# Fitting a nanobody to a site of loops and helix

A surface that mixes exposed backbone, hydrocarbon and charge poses a chemical problem: a binder must cover the greasy parts while finding partners for the polar groups it takes out of water. Here that surface belongs to a CBS domain-containing protein from Desulfuromonas, and the binder is a nanobody. All structures and changes in binding described below are predictions, not measurements.

Target sequence: MDVSTCMRKTVVLAEPDCDFVCLLHKIAAPTPRLAYIVNKDRTLIGVVSARDLLKEVMPSYMNAHLARSISDGADYLKRQAEKARHRCARDIMVKKVISLHPHHQLLQADAIFAERGFNTLPVVDVDNKIIGEITRVDILVHLIGDPFTYNYDGVMDLSQ

Starting nanobody: QVQLVESGGGLVQAGGSLRLSCAASGRTISVYTMAWFRQAPGKEREFVAAVNNNGSTKYADSVKGRFTISRDNAKNTVFLQMNSLKPEDTAVYYCAATLYSNLDLDEEDYDYWGQGTQVTVSS

Predicted starting complex, target first:
């Protein structure tokens, strides 16, 4: 039983010149996503998460104690965000990538999730072109069954 | 947790050949990028060759055309075939492993290391 049985073929892609706002738009879906940075030929060259975007705004010496001592913290963050707008995916992305291939075993994939604390990994072909992604939930759905065949109230609107 | 043990080192005449082996245990190497590094006396450890989890390879310029890295995932083993050996190839050779699939990694990106095997090339 391998990665190809569970992987999703719908992924979020971005080119290296996608800027900060473009990246934010792509990953600010109701379900948290990773953006996979690809060349024109779909070769995977990097990954951007919400955490990576936040690093462009938060101070380089980020210390929760020190950050809370700044008297105009909201204004500071707005100024940093305006500076971050000029950064592109190639500048922000994590270039050292852990990836899987369709023939890798699910047990091997889960070992990586457990070791590194990841929830999602890209799946690439023999030419390093992105063809999907796999999550720990995808593994569970495959092994146990699709939770959406059950009548659960899993999402609640608390604005009322 | 993967453990790596190198073998196949020894003394060889210039122009000769050796094949190094790196036996892995604890976890299958199929998801890892595997590499060989070497360290000559009085020098910093340097990259020799790598093969990622997709079979793509990279070589240091000084060994390109003479050395071949390969992997056998079924045997959980990585090899370095060294041909046309020169005295400057004399070093301790280390096997290393990382989960990153990149081929242009620095030494500090490798998480697991063997103890090394000595290769001595006499002139």

Numbering is sequential along each chain and follows no antibody scheme. The nanobody's CDR3 loop runs beside the target loop from K95 to S99 and reaches the target's helical I112, E115 and R116. CDR1 meets target H104 and the same helix, while CDR2 lies by target H101 and V126. Each step mutates the template, the best design so far.

## Step 1: N54→I

The thing to know about N54→I is that it strengthens the predicted interaction. In CDR2, the asparagine touches target H101 and V126 and hydrogen-bonds to the V126 backbone. Isoleucine gives up that bond, keeps both neighbours and adds target N128, while binder Y100 loses touch with target V97. Nonpolar coverage seems worth more here than the hydrogen bond. This variant becomes the template.

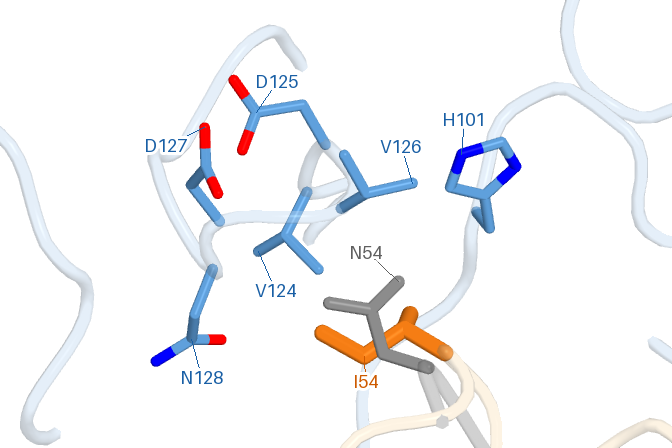
N54→I near target H101, V126 and N128, with the old side chain gray, the new one orange and target residues blue. The close-ups each come from a single predicted structure, whose polar contacts are dashed; the description keeps to bonds found in a majority of the models.

## Step 2: S30→K and I54→Y

With S30→K and I54→Y, the binder is predicted to fall far short of the template. No reliable complex emerges, so the new contacts are unknown. In the template, S30 of CDR1 bonds through its backbone to target H104, and I54 rests against target H101, V126 and N128. Either larger replacement might crowd the interface. Both are dropped.

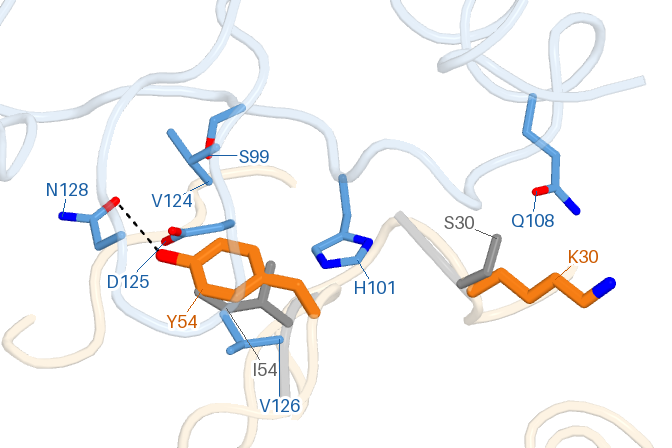
S30→K and I54→Y, with target H101, Q108, V126 and N128.

## Step 3: L99→F

The L99→F variant should bind less tightly than the template. This CDR3 leucine sits against target I98, I112 and R116, and phenylalanine extends the contact to E115. Binder Y100 gains a hydrogen bond to target R116, and binder S101 trades a backbone partner, target V97, for target S99. These shifts do not clearly explain the loss. Leucine stays.

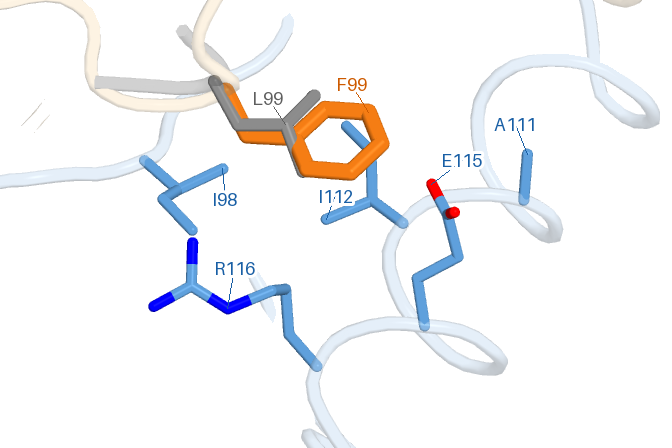
L99→F among target I98, A111, I112, E115 and R116.

## Step 4: D109→Q and D111→G

With D109→Q and D111→G, modelled binding drops steeply, and no dependable docking is found. In the template these CDR3 aspartates form salt bridges, D109 with target K96 and D111 with target R116. Neither replacement is charged, and glycine may also loosen the loop. Charge pairing probably matters, though the two losses cannot be separated. Both aspartates stay.

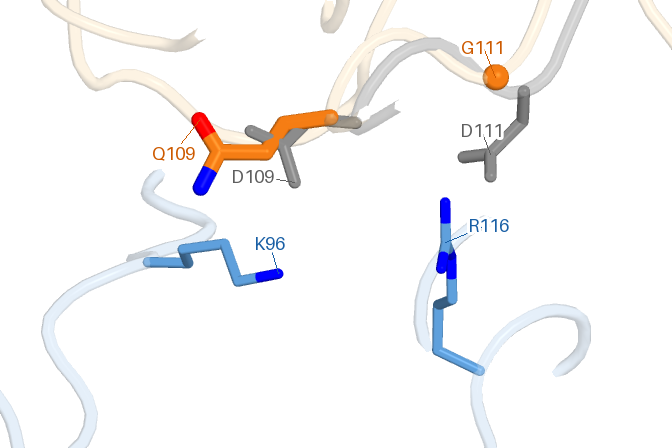
D109→Q and D111→G beside target K96 and R116.

## Step 5: V31→P and S101→T

Combining V31→P with S101→T greatly weakens the predicted interaction. In CDR1, valine spans target H104, Q108 and I112, whereas proline reaches only I112 and also constrains the backbone. In CDR3, threonine preserves the serine's hydrogen bonds to target V97 and S99 and adds close contact with S99. The lost contacts make proline the likelier cause. The template is unchanged.

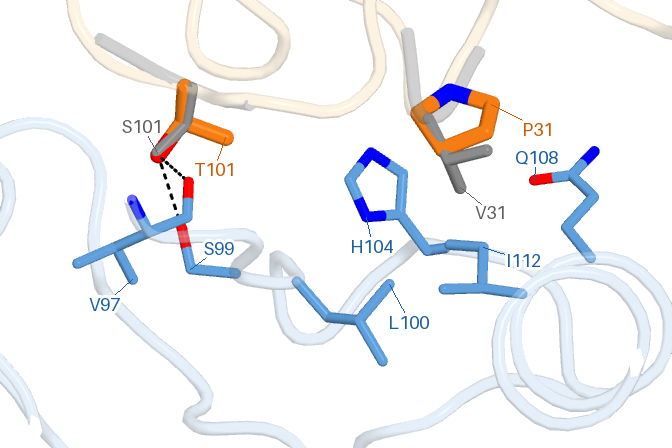
V31→P and S101→T, with target V97, S99, H104, Q108 and I112.

## Step 6: S101→T

With S101→T alone, the binder outperforms the template in the prediction. Threonine keeps the hydroxyl and the hydrogen bonds to target S99 and the V97 backbone. Its extra methyl group plausibly supplies the new packing against S99, and binder I54 also gains contact with target V124. The comparison assigns the previous step's loss to proline. T101 joins the template.

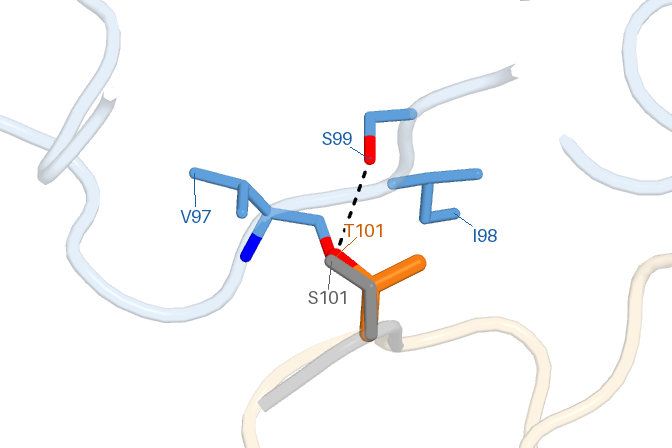
S101→T alongside target V97, I98 and S99.

## Step 7: L99→A and T101→Y

The variant carrying L99→A and T101→Y should bind far less tightly than the template, and its placement on the target is uncertain. Alanine removes most of the side chain that covers target I98, I112, E115 and R116. Tyrosine puts a large ring where threonine fits closely against target V97 and S99. A cavity, crowding or both could be responsible. Neither mutation is kept.

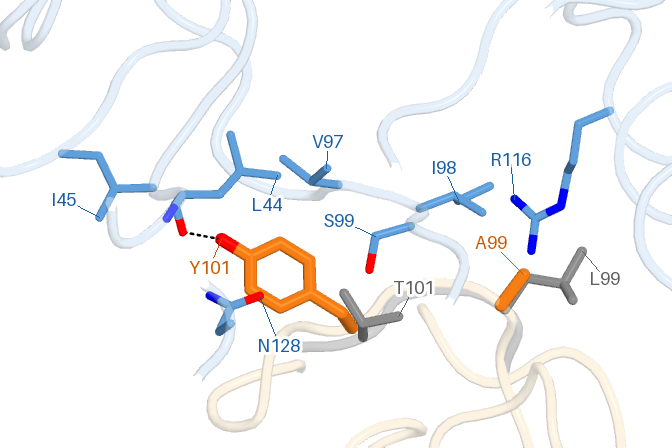
L99→A and T101→Y, with target V97, I98, S99 and R116.

## Step 8: L99→F

When L99→F is made in the template containing T101, computed binding drops. Leucine and phenylalanine both touch target I98, I112, E115 and R116, so the larger ring finds no new partner. The contacts alone do not account for the decline, and leucine stays.

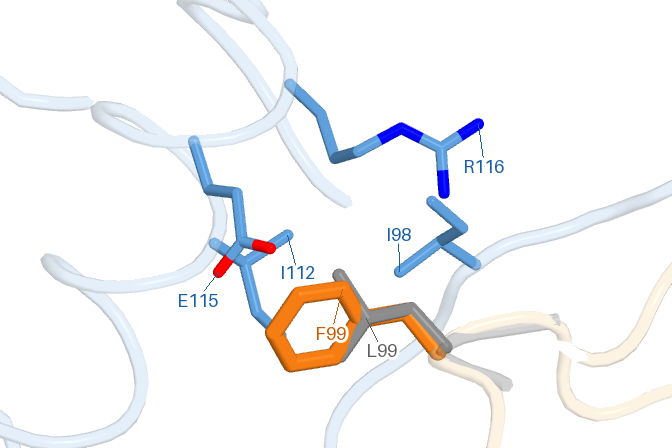
L99→F against target I98, I112, E115 and R116.

## Step 9: N102→S and Y112→K

Together, N102→S and Y112→K weaken the predicted interaction. Both lie in CDR3. Serine retains the asparagine's hydrogen bonds to the target backbone at K95 and V97 but loses its packing against K96. Lysine forfeits the tyrosine's hydrogen bond to target E115 and finds no lasting partner.

Binder D106 gains a salt bridge to target K96, and binder T101 a bond to the target S99 backbone, but binder D111 now lies near the like-charged target E115. Either mutation could contribute to the loss, and both are discarded.

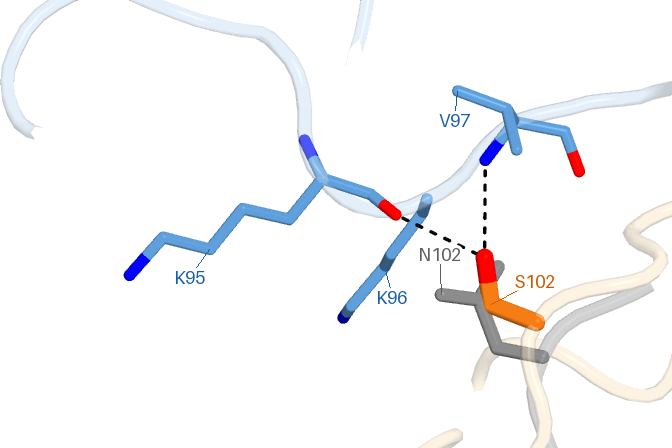
N102→S beside target K95, K96 and V97.

## Step 10: Y112→R

With Y112→R, the binder is expected to perform much like the template. Arginine could in principle pair with target E115, yet it only grazes that residue, and binder D111 again sits close to the same negative charge. The tyrosine's hydrogen bond appears replaceable, but a nearby positive charge does not guarantee a salt bridge. Tyrosine stays.

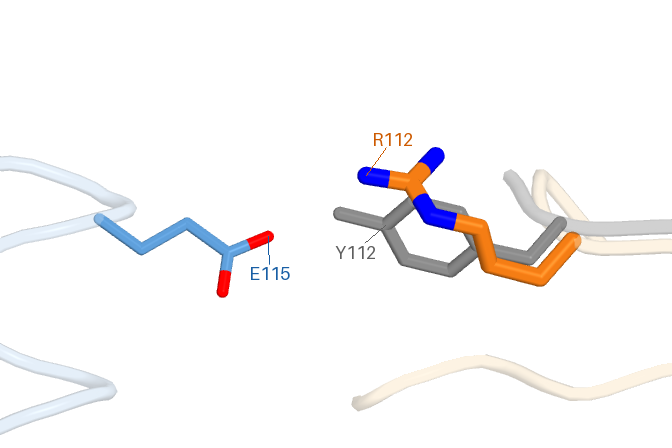
Y112→R near target E115.

## Step 11: Y32→Q and L99→V

The variant with Y32→Q and L99→V should bind much less tightly than the template, and it yields no trustworthy complex. In the template, Y32 of CDR1 hydrogen-bonds to target E115, which the shorter glutamine may not reach. Valine may likewise cover less of target I98 and I112 than leucine does. Their separate effects are unknown, and neither is retained.

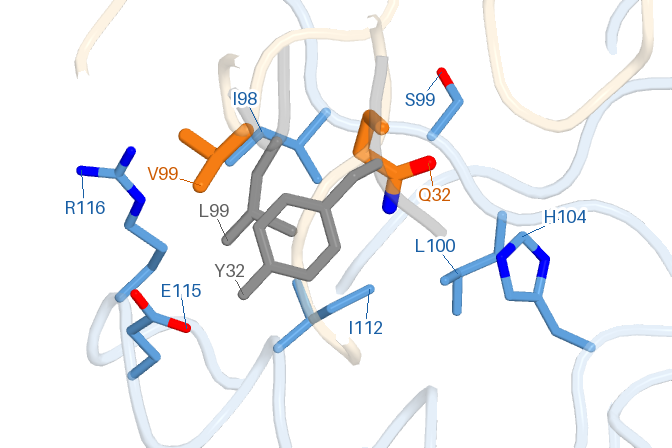
Y32→Q and L99→V, with target I98, I112, E115 and R116.

## Step 12: T28→H and L99→F

With T28→H and L99→F, modelled binding rises. In CDR1, histidine replaces the threonine's hydrogen bond to target Q108 with packing against that residue. Phenylalanine keeps the leucine's partners and adds target A111, which binder R27 now touches too.

L99→F alone lowers predicted binding on this same template in step 8, so H28 makes the difference when F99 is present. It may seat the loops differently against the helix, but whether it would help without F99 is untested. Both mutations enter the template.

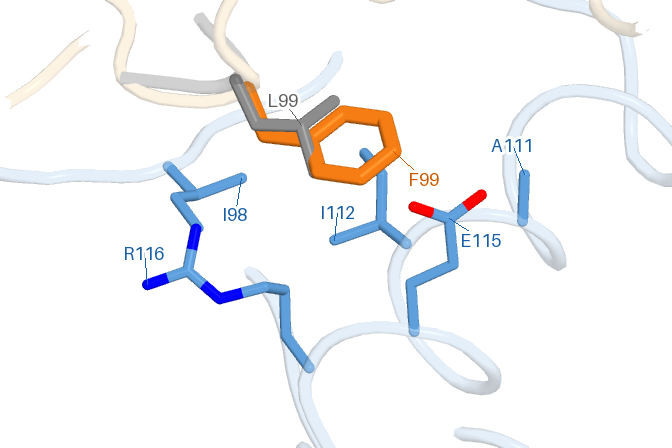
L99→F with target I98, A111, I112, E115 and R116.

## Step 13: S30→L

S30→L sharply weakens the predicted interaction. Serine makes a backbone hydrogen bond to target H104 and also bonds to target Q108. Leucine touches both residues but bonds to neither, and a new contact between binder T101 and target I98 does not compensate. This CDR1 position seems to need a small polar residue, consistent with the lysine variant in step 2. Serine stays.

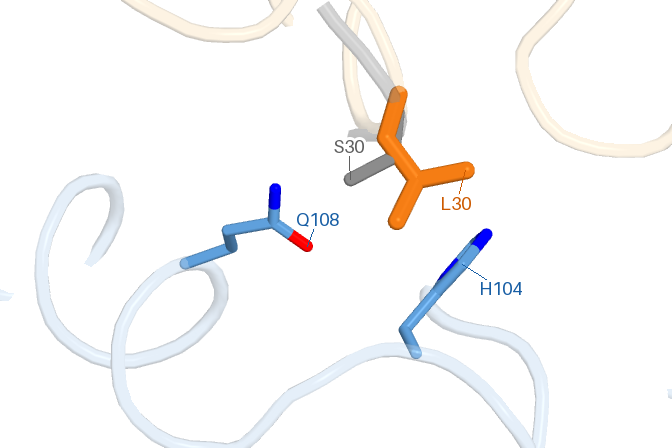
S30→L beside target H104 and Q108.

## Step 14: L105→G

With L105→G, the binder underperforms the template in the prediction. This CDR3 leucine lies against target K96, whose side chain is hydrocarbon for most of its length. Glycine loses that contact, although binder D104 and D106 gain salt bridges to the lysine. Those charge pairs apparently cannot repay the lost packing or the added loop flexibility. Leucine is retained.

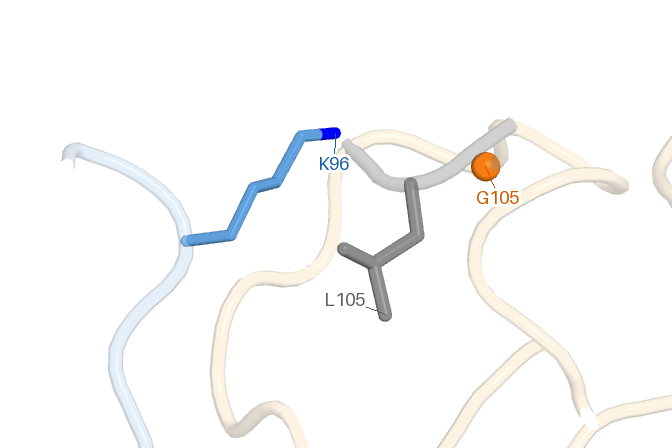
L105→G next to target K96.

## Step 15: F99→L and N102→Q

The variant with F99→L and N102→Q should bind far less tightly than the template. Leucine loses contact with target A111. Glutamine keeps the backbone bonds to target K95 and V97 and the contact with K96, and now presses against V97. Elsewhere, binder V31 loses target Q108 while binder T101 gains target I98. These modest changes do not explain so large a loss or show which mutation causes it. Neither is kept.

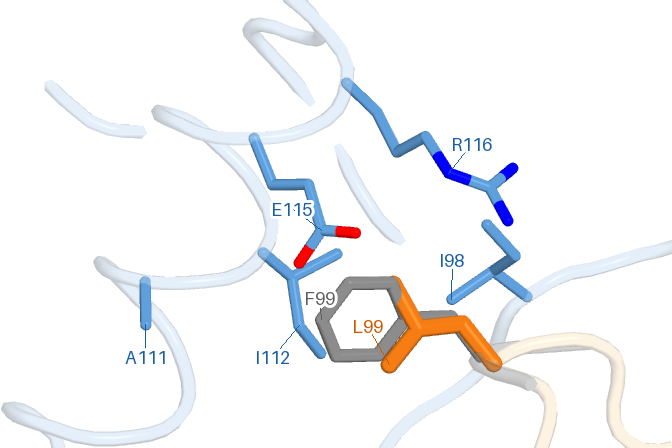
F99→L among target I98, A111, I112, E115 and R116.

## Step 16: F99→T

With F99→T, computed binding drops. Threonine still touches target I98 and hydrogen-bonds to R116, but gives up A111, I112 and E115. Binder Y32 gains a bond to target E115 and binder Y100 leans against target R116, while binder D111 comes unfavorably close to E115. A small polar residue probably leaves too much of this patch uncovered. Phenylalanine stays.

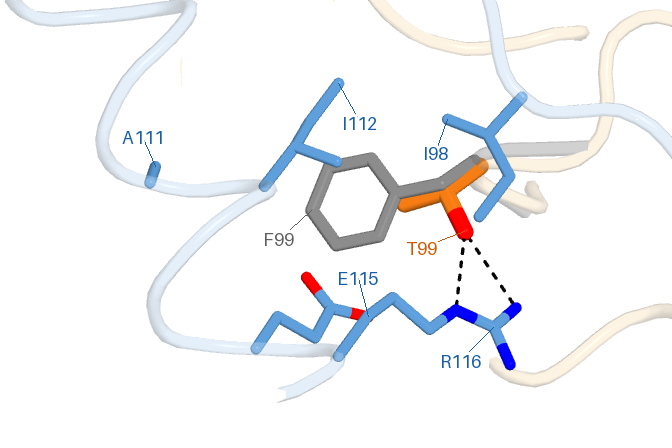
F99→T with target I98, A111, I112, E115 and R116.

## What this target wants from a binder

The best design is that of step 12, carrying T28→H, N54→I, L99→F and S101→T. It is predicted to bind far better than the starting nanobody, with moderate confidence in the modelled interface.

Final nanobody: QVQLVESGGGLVQAGGSLRLSCAASGRHISVYTMAWFRQAPGKEREFVAAVNNIGSTKYADSVKGRFTISRDNAKNTVFLQMNSLKPEDTAVYYCAATFYTNLDLDEEDYDYWGQGTQVTVSS

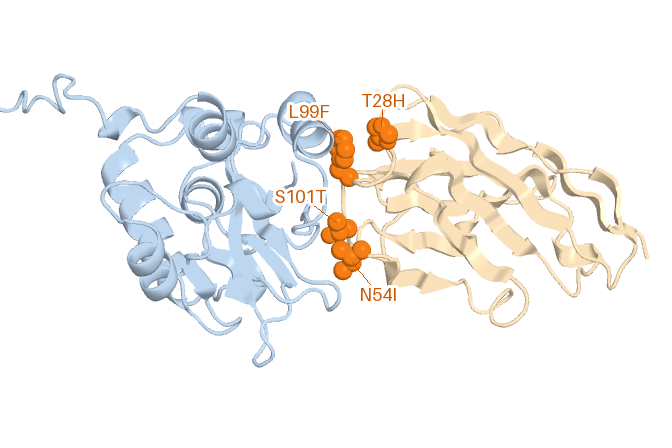
The whole final complex, with the target pale blue, the binder pale orange and side chains that differ from the start as orange spheres.

The predictions favor a substantial hydrophobic side chain at binder position 99, covering target I98 and I112. Leucine is preferred alongside T28, while the best design pairs phenylalanine with H28. Nonpolar contact is also favored from binder I54 to target H101 and V126, from binder V31 to target H104, Q108 and I112, and from binder L105 to target K96.

The polar positions appear to need compact side chains: binder S30 for target H104 and Q108, and binder T101 and N102 for the target loop from K95 to S99. The predictions also favor keeping binder D109 and D111 opposite target K96 and R116, although the evidence for these, as for N102, comes only from double mutations. Binder position 112 accepts tyrosine or arginine about equally.

The changes to avoid, by these predictions, are a bulky residue at binder position 30, proline at 31, a small residue at 99 and glycine at 105.